Q: The target is a bacterial Mur ligase family protein, with this sequence: SENAKYFVFESDEYERHFMPYHPEYSIITNIDFDHPDYFTSLEDVFNAFNDYAKQITKGLFVYGEDAELRKITANAPIYYYGFDAEGNDFVARDLRRSTTGSTFTVHFRGQELGQFHIPTFGRHNTMNATAVIGLLYTAGFDLNLV

The starting minibinder is: RRRRPVVARIPAEGPDFTERERREIVEVAERAKREGRQAVILDGDKPPEAVREIRELAAELGADLIASPSPDLFDIAEAILR

A model of the two together, with the target as the first chain:
Amino acid sequence: SENAKYFVFESDEYERHFMPYHPEYSIITNIDFDHPDYFTSLEDVFNAFNDYAKQITKGLFVYGEDAELRKITANAPIYYYGFDAEGNDFVARDLRRSTTGSTFTVHFRGQELGQFHIPTFGRHNTMNATAVIGLLYTAGFDLNLV
Amino acid sequence: RRRRPVVARIPAEGPDFTERERREIVEVAERAKREGRQAVILDGDKPPEAVREIRELAAELGADLIASPSPDLFDIAEAILR
């Protein structure tokens, strides 16, 4: 049988103290750099995320359209996600609004994985969903396609 | 092809890992085993000590644990798994 896996989804690890726990898979969505007069603070935030990234053991999913996040290094494979087909491993396409939420397709390195529905709207939520889909797909979960 | 997981979203009963939450995890894992399916536990908003306890139980039972401090990612994961 398969060993149990521990996953941690993160939108902002800087303010969370999950560093003592070594998840197999994780998501990094952004780092807030909109206060440039705090250079040591920004450098400290990056270093904390990078220390966390090095503790992930099986797969790390990073938003691929932020140049600062691209500087993260890890011991496990890094998969980039986003909307841009160039440079990302997991790519969302054909985002459409419905009465109950959003539908879109996700592609892994050019291969369509399928069409998905989420009960929320907007590019931000679709981007986050693409990260989640990439993680769950890579970890071997059966996903709810539409 | 693998069957869909049995997914349980643990009701938040404060910061501690409660006996009721423990029973829910056990029930999900036992159901998953009877049905030949993977058990997945969705836990949010617990402090690190409680997450550690939940992780230990999930590992003992062979259940996967998804911890998310972000409600948006948690709701998305549930939609994709169920």
């Amino acid at each position: 049988s398969e060993n149990a896996k521990y996953f941690v989804f993160e939108s902002d690890e800087y303010e969370r103290h999950f560093m003592p726990y070594h998840p197999e898979y994780s998501i990094i969505t952004n780092i807030d750099f909109d206060h440039p007069d705090y250079f040591t603070s920004l450098e400290d935030v990056f270093n904390a995320f990078n220390d966390y990234a090095k503790q992930i053991t099986k797969g790390l999913f990073v938003y691929g359209e932020d140049a600062e996040l691209r500087k993260i290094t890890a011991n496990a494979p890094i998969y980039y996600y986003g909307f841009d087909a160039e440079g990302n491993d997991f790519v969302a396409r054909d985002l459409r609004r419905s009465t109950t939420g959003s539908t879109f397709t996700v592609h892994f390195r050019g291969q369509e994985l399928g069409q998905f529905h989420i009960p929320t709207f907007g590019r931000h939520n679709t981007m986050n969903a693409t990260a989640v889909i990439g993680l769950l797909y890579t970890a071997g979960f059966d996903l709810n396609l539409v | 092809r693998r069957r869909r997981p049995v997914v349980a979203r643990i009701p938040a009963e404060g910061p501690d890992f409660t006996e009721r939450e423990r029973r829910e995890i056990v029930e999900v894992a036992e159901r998953a085993k009877r049905e030949g399916r993977q058990a997945v536990i969705l836990d949010g908003d617990k402090p690190p000590e409680a997450v550690r306890e939940i992780r230990e139980l999930a590992a003992e039972l062979g259940a996967d644990l998804i911890a998310s401090p972000s409600p948006d990612l948690f709701d998305i994961a549930e939609a994709i798994l169920r």

A: All structures and binding effects here are computed estimates, which only experiments could confirm.

Q: Do the binder edits Ala58Lys and Asp72Tyr make it stickier to the target?

A: No, it is predicted to be less sticky. Lys58, in the second helix, forms a salt bridge with target Glu24, and loop residue Tyr72 hydrogen-bonds to target Asn125 and Asn128. But the binder's third strand loses its Asp64 hydrogen bond to target Lys5 and its contacts with Tyr6 and Phe7 thin out, which may outweigh those additions. The starting design remains the baseline.

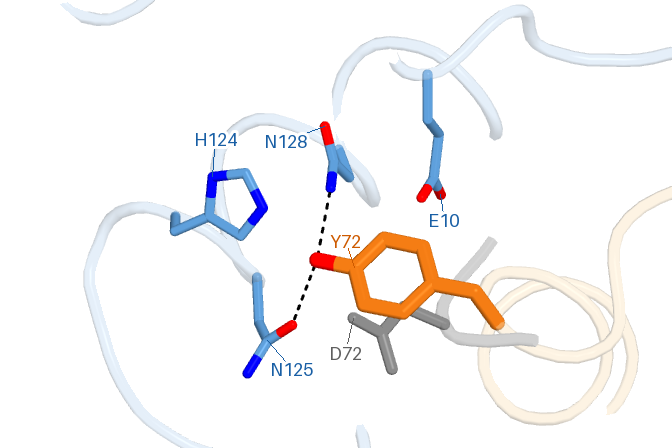
Asp72Tyr near target Asn125 and Asn128, with the old side chain gray, the new one orange and target residues blue. Only one of the repeated predictions is pictured each time, with dashes for its possible hydrogen bonds; the text follows the consensus of the predictions, so the two can differ.

Q: How does the Arg52Glu and Ala63Val variant stack up against the baseline?

A: Ahead of it in predicted binding, so both edits carry forward. Arg52, in the second helix, rests against target Tyr21, whereas Glu52 has no lasting partner. Loop position 63 only grazes target Ala4 either way. The contacts do not explain the improvement.

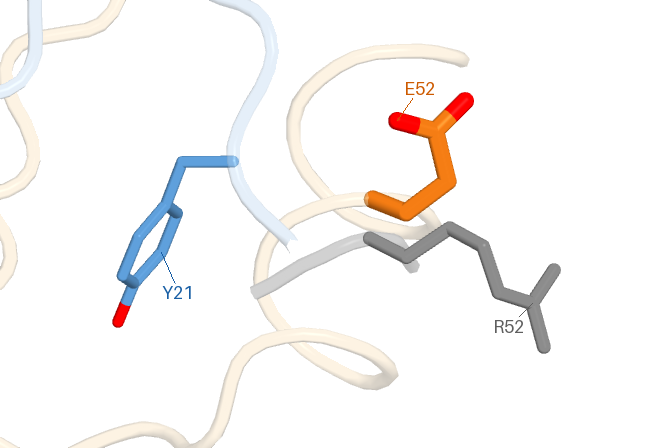
Arg52Glu beside target Tyr21.

Q: Gain, loss or no change from Ser70Val and Asp72Asn?

A: A predicted loss. Both loop positions are peripheral: Val70 brushes target Ser11, as the serine does, and Asn72 just reaches target Asn125. Meanwhile binder Ile76 loses contact with target Asn128, so the altered loop may seat the following helix less well.

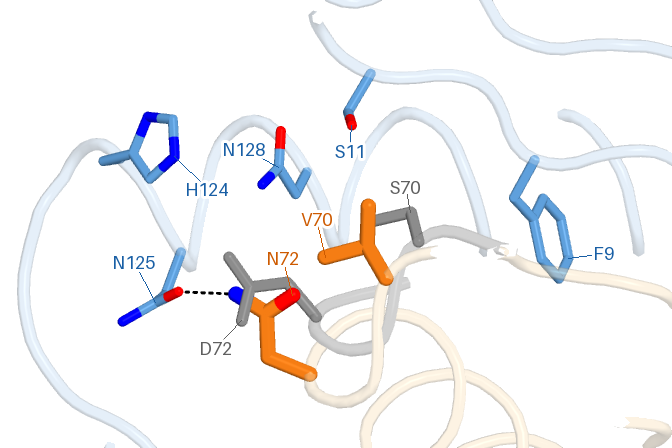
Ser70Val and Asp72Asn near target Phe9, Ser11 and Asn125.

Q: Do Gln38Met and Leu73Ala make the binder stickier?

A: No, far less sticky in the prediction, with no reliable bound arrangement. Loop residue Gln38 only skims target Phe141, but Leu73, in the third helix, lies against target Phe9 and Asn128. Alanine may be too short to cover that surface, though the edits are not separated.

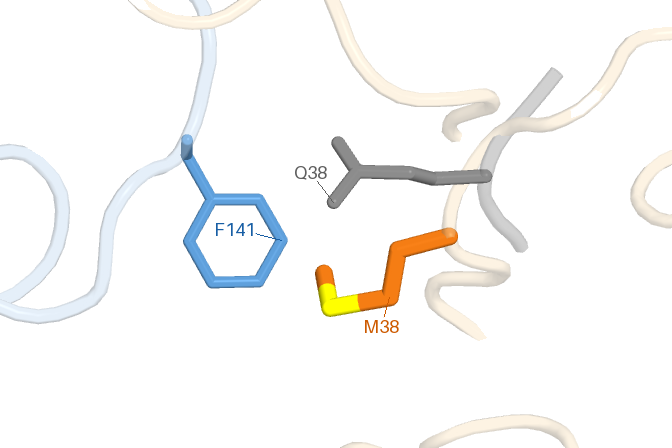
Gln38Met near target Phe141, with the variant laid onto the baseline pose.

Q: How does Leu65Ala with Leu81Arg compare with the baseline?

A: Far behind it in computed binding, and the binder's placement becomes uncertain. Leu65 makes backbone hydrogen bonds to target Lys5 and Phe7, while its side chain meets Tyr6. Leu81, in the third helix, touches target Leu136. Trimming one leucine and replacing the other with a charge probably weakens both hydrophobic contacts.

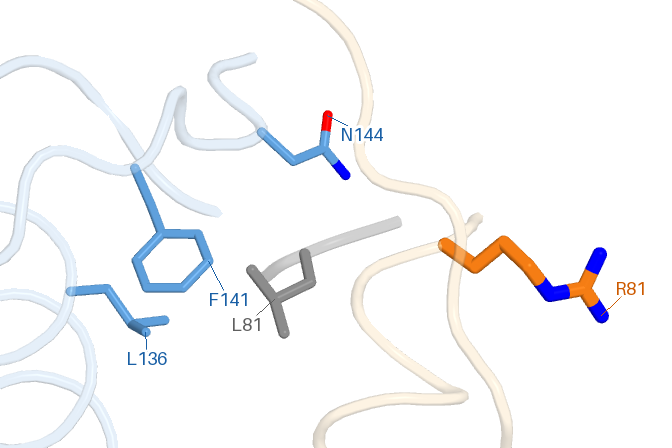
Leu81Arg near target Leu136 and Phe141, with the variant laid onto the baseline pose.

Q: Gain, loss or no change from Leu81Trp and Arg82Ala?

A: A modelled loss. Trp81 keeps the leucine's contact with target Leu136, and terminal Ala82 grazes target Asn144, where the arginine has no steady partner. The extra bulk brings position 81 no new partner, but the contacts leave the decline unexplained.

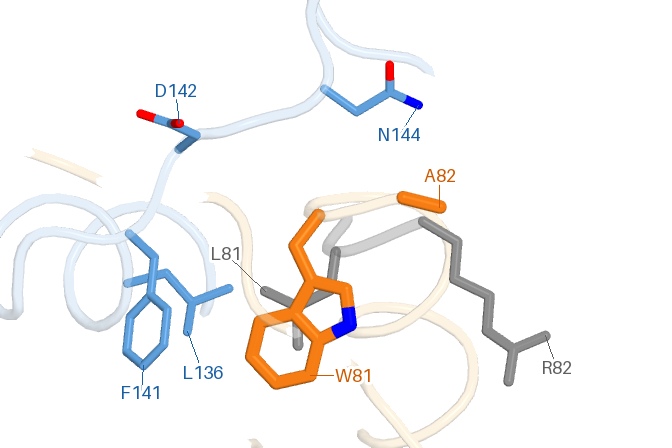
Leu81Trp and Arg82Ala near target Leu136, Phe141 and Asn144.

Q: Is the binder stickier with Asp64Glu and Ile66Lys?

A: No, it is expected to be much less sticky, with no dependable docking. In the baseline's third strand, Asp64 hydrogen-bonds to the backbone of target Lys5, and Ile66 nestles against target Phe7 and Phe9. A charged lysine likely suits those rings poorly, and the longer glutamate may also misplace the hydrogen bond.

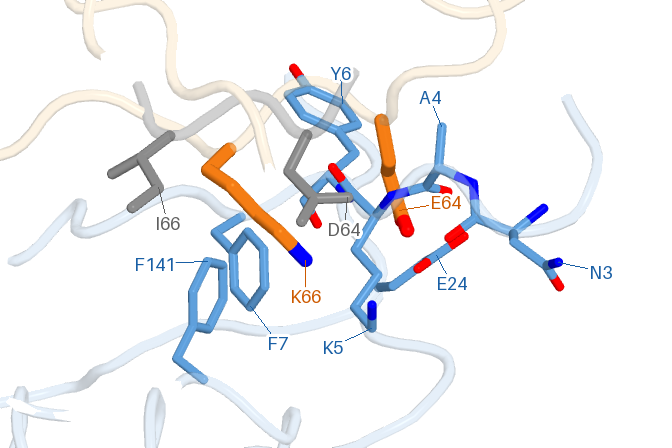
Asp64Glu and Ile66Lys near target Lys5 and Phe7, with the variant laid onto the baseline pose.

Q: Where does the Leu73Val and Ile76Thr variant stand against the baseline?

A: Far behind it in predicted binding, and the binder shifts position. Val73 keeps target Phe9, and Thr76 keeps target Ala129 and Val132, but both lose Asn128. These smaller side chains probably leave the third helix fitting loosely against the target's helix.

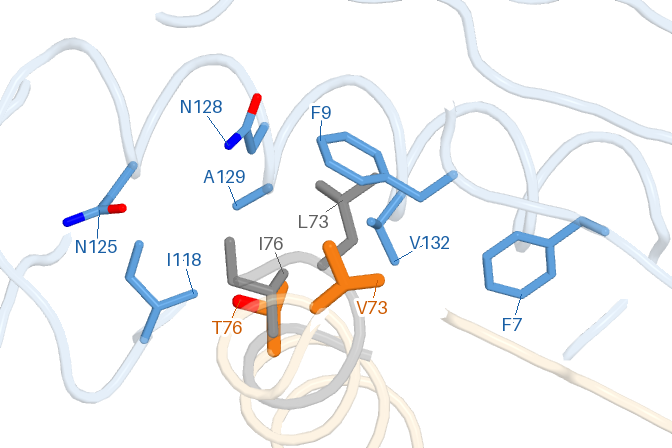
Leu73Val and Ile76Thr near target Phe9, Asn128, Ala129 and Val132.

Q: Gain, loss or no change from Ala77Arg and Leu81Gly?

A: A large predicted loss, with no convincing complex. Ala77 sits against target Phe9, where a long, charged arginine may not fit. Glycine removes the side chain that meets target Leu136 and tends to destabilize helices. Either edit could be responsible.

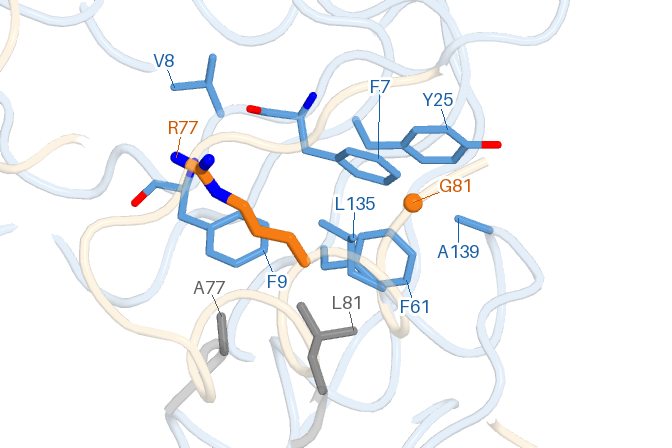
Ala77Arg and Leu81Gly near target Phe7 and Phe9, with the variant laid onto the baseline pose.

Q: Do Ala67Tyr and Leu73Met make the binder stickier?

A: Yes, stickier by prediction, and both edits join the baseline. Tyr67 retains the third strand's backbone hydrogen bonds to target Phe7 and Phe9, and Met73 retains the contacts with target Phe9 and Asn128. The additions appear elsewhere: binder Arg4 gains a salt bridge with target Asp142 and a hydrogen bond to the Leu143 backbone, while binder Ile76 reaches target Ile118. The binder may settle more snugly, though neither edit can be credited alone.

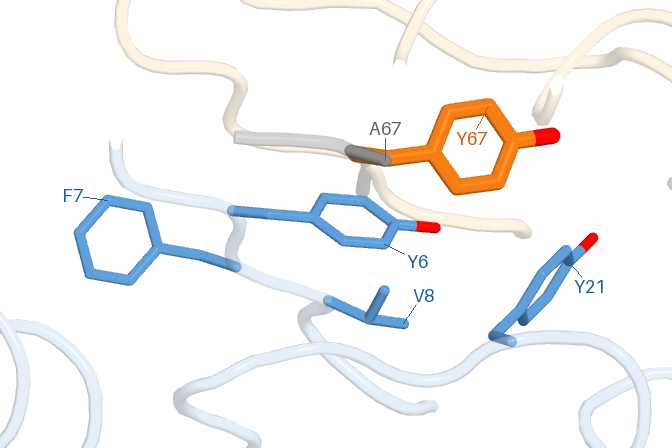
Ala67Tyr beside target Tyr6, Phe7, Val8 and Tyr21.

Q: How does Ile76Val with Arg82Tyr stack up against this baseline?

A: Behind it in modelled binding. The shorter Val76 keeps target Ala129 and Val132 but loses Ile118 and Asn128, suggesting that isoleucine's extra carbon helps fill this site. Tyr82 lacks the backbone hydrogen bond that Arg82 now makes to target Asn144, and binder Arg4 lets go of target Asp142 and Leu143.

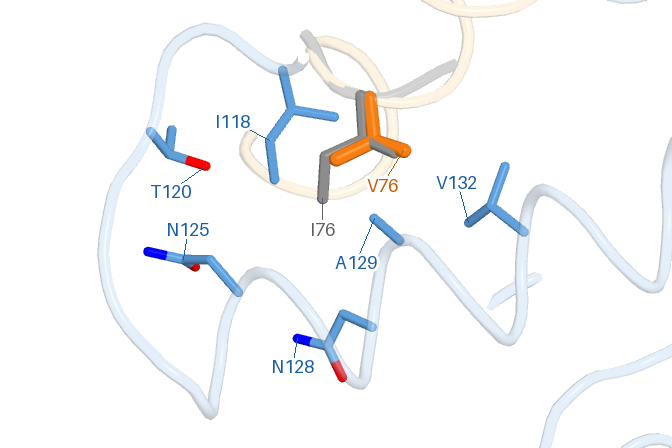
Ile76Val among target Ile118, Asn128, Ala129 and Val132.

Q: Gain, loss or no change from Arg1Pro and Val63Trp?

A: A large computed loss. Terminal Arg1 forms a salt bridge with target Asp142, which uncharged proline can only lean against. Trp63, like valine, hardly reaches target Ala4 and Lys5. Binder Arg4 and Asp64 also lose their hydrogen bonds to the target backbone, so the disturbance seems to spread to neighbors of both edits.

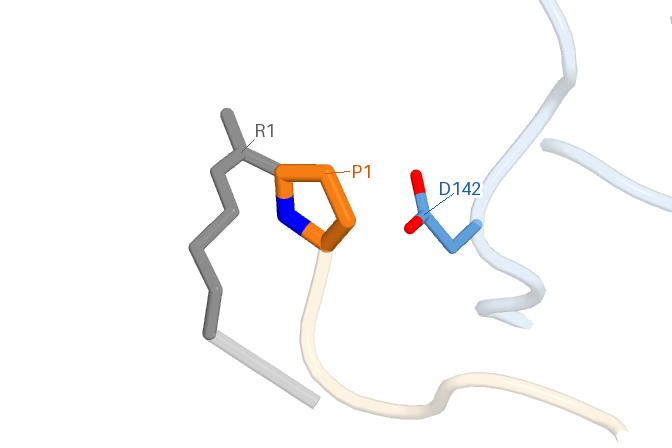
Arg1Pro beside target Asp142, with the baseline binder laid onto the variant's pose.

Q: Do Gln38Lys and Ile76Met give a stickier binder?

A: No, the prediction is less sticky. Gln38 has no steady partner, whereas Lys38 brings a positive charge close to target Lys5, probably causing repulsion. Met76 trades target Val132 for Asn125, perhaps fitting differently from branched isoleucine. Binder Arg4 again loses its bonds to target Asp142 and Leu143.

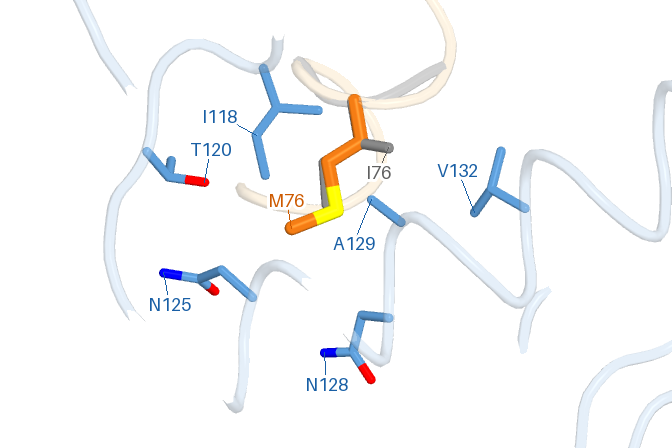
Ile76Met among target Ile118, Asn125, Asn128 and Val132.

Q: How does the Ile66Thr and Asp75Lys variant compare with the baseline?

A: Far behind it in predicted binding, without a trustworthy placement. Threonine puts a smaller, polar side chain where isoleucine meets target Phe7 and Phe9. Asp75, in the third helix, only brushes target Pro119. Together with the lysine result at 66, this suggests that position needs hydrophobic bulk, although the charge reversal at 75 may contribute.

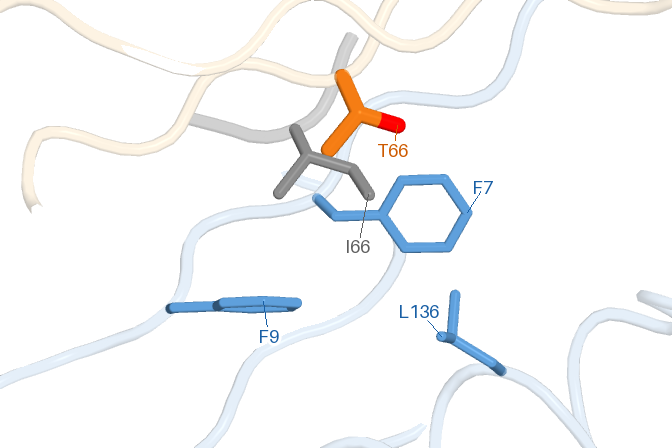
Ile66Thr near target Phe7, Phe9 and Leu136, with the variant laid onto the baseline pose.

Q: Gain, loss or no change from Arg4Tyr and Arg55Tyr?

A: A large modelled loss. Tyr4 still touches target Asn144 but gives up the salt bridge to Asp142 and the hydrogen bond to Leu143. In the second helix, Tyr55 keeps target Tyr6 and adds Tyr21. That extra aromatic contact apparently cannot make up for the lost polar bonds.

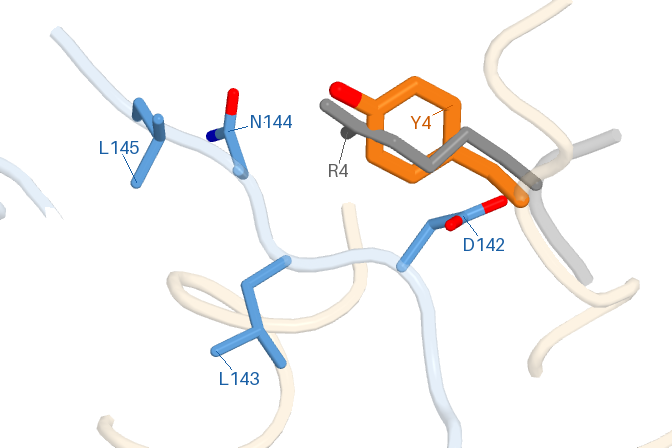
Arg4Tyr beside target Asp142, Leu143 and Asn144.

Q: Do Arg4Lys and Ile80Arg make the binder stickier?

A: No, it is predicted to be far less sticky, and no bound arrangement is reliable. Ile80, in the third helix, fills a hydrophobic pocket of target Phe116, Ile133, Leu136 and Leu143, where burying arginine's charge is likely costly. Lys4 keeps a positive charge but may not reproduce arginine's bonds to target Asp142 and Leu143.

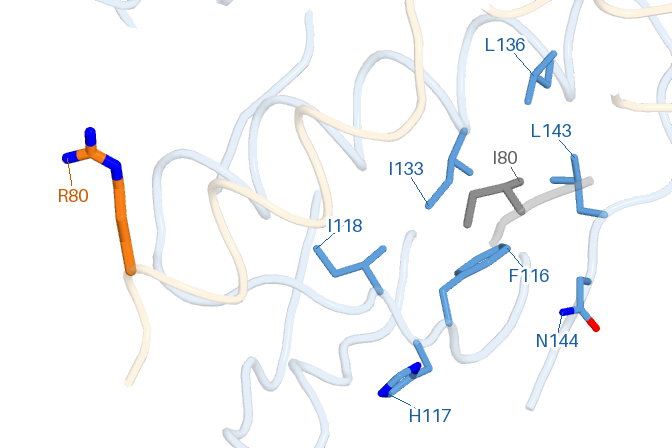
Ile80Arg among target Phe116, Ile133, Leu136 and Leu143, with the variant laid onto the baseline pose.

Q: How does Val51Phe with Tyr67Phe stack up against the baseline?

A: Behind it in computed binding. In the second helix, Val51 only grazes target Tyr6, while Phe51 lies against Tyr6 and Tyr21. Phe67 keeps the backbone pairing and adds target Val8. These additions do not explain the decline, and they show that more contact need not improve a design.

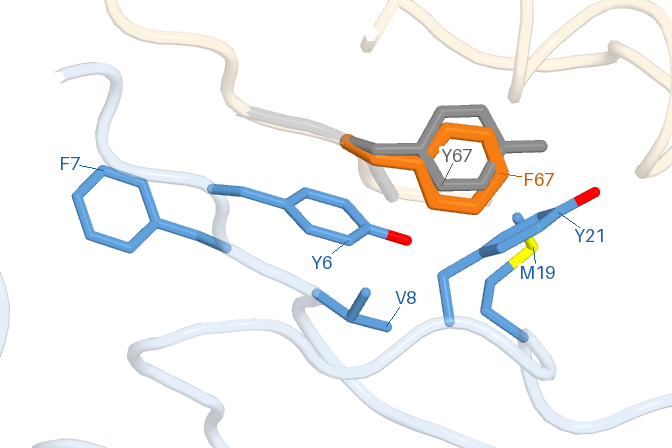
Tyr67Phe beside target Tyr6, Val8 and Tyr21.

Q: Gain, loss or no change from Pro69Ala and Met73Asn?

A: Essentially no predicted change, so the baseline stays. Loop position 69 only skims target Glu10 with either residue. Asn73 keeps target Phe9 but loses Asn128, while binder Pro48 picks up target Tyr21. Position 73 therefore seems able to accept a polar residue in this setting.

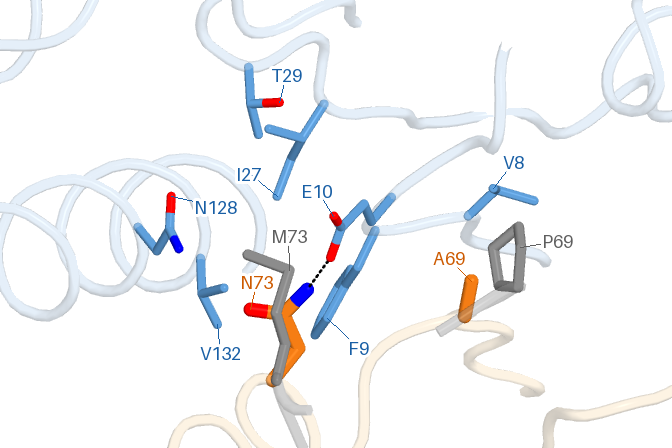
Pro69Ala and Met73Asn near target Phe9, Glu10 and Asn128.

Q: Which design is best overall?

A: The one carrying Arg52Glu, Ala63Val, Ala67Tyr and Leu73Met. Its interface is modelled with confidence, and its predicted binding is far better than the starting design's.

Its sequence is: RRRRPVVARIPAEGPDFTERERREIVEVAERAKREGRQAVILDGDKPPEAVEEIRELAAELGVDLIYSPSPDMFDIAEAILR

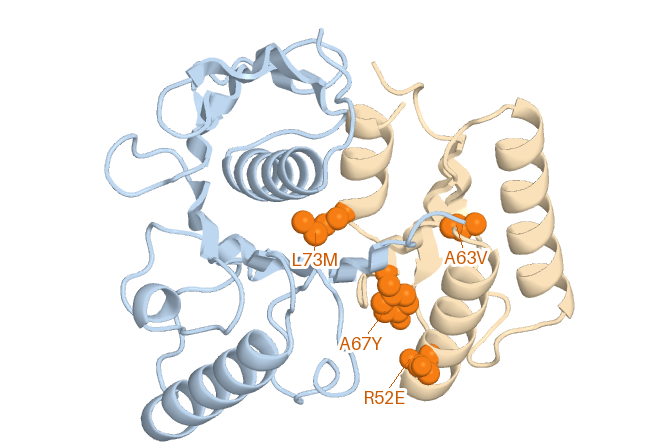
The whole final complex, with the target pale blue, the binder pale orange and the side chains that differ from the start as orange spheres.

Q: What does this target want from a binder?

A: The predictions favor a binder strand at positions 64 to 67 that pairs with the target backbone at Lys5, Phe7 and Phe9. It carries Asp64 for a hydrogen bond, Leu65 against target Tyr6, hydrophobic Ile66 against the two phenylalanines, and tyrosine at 67.

They also favor a largely nonpolar face on the third helix: isoleucine at 76 against target Ile118, Asn128, Ala129 and Val132, a small residue at 77, isoleucine at 80 in the hydrophobic pocket, and leucine at 81 against target Leu136. Methionine suits 73, with some room for alternatives. Arginines at 1 and 4 complement target Asp142, and the binder's C-terminal backbone hydrogen-bonds to target Asn144.

Because the edits come in pairs, these individual preferences are inferences. The predictions argue against charges at 66, 77, 80 or 81, shrinking the main hydrophobic side chains, removing the arginines at 1 and 4, and placing a positive charge near target Lys5.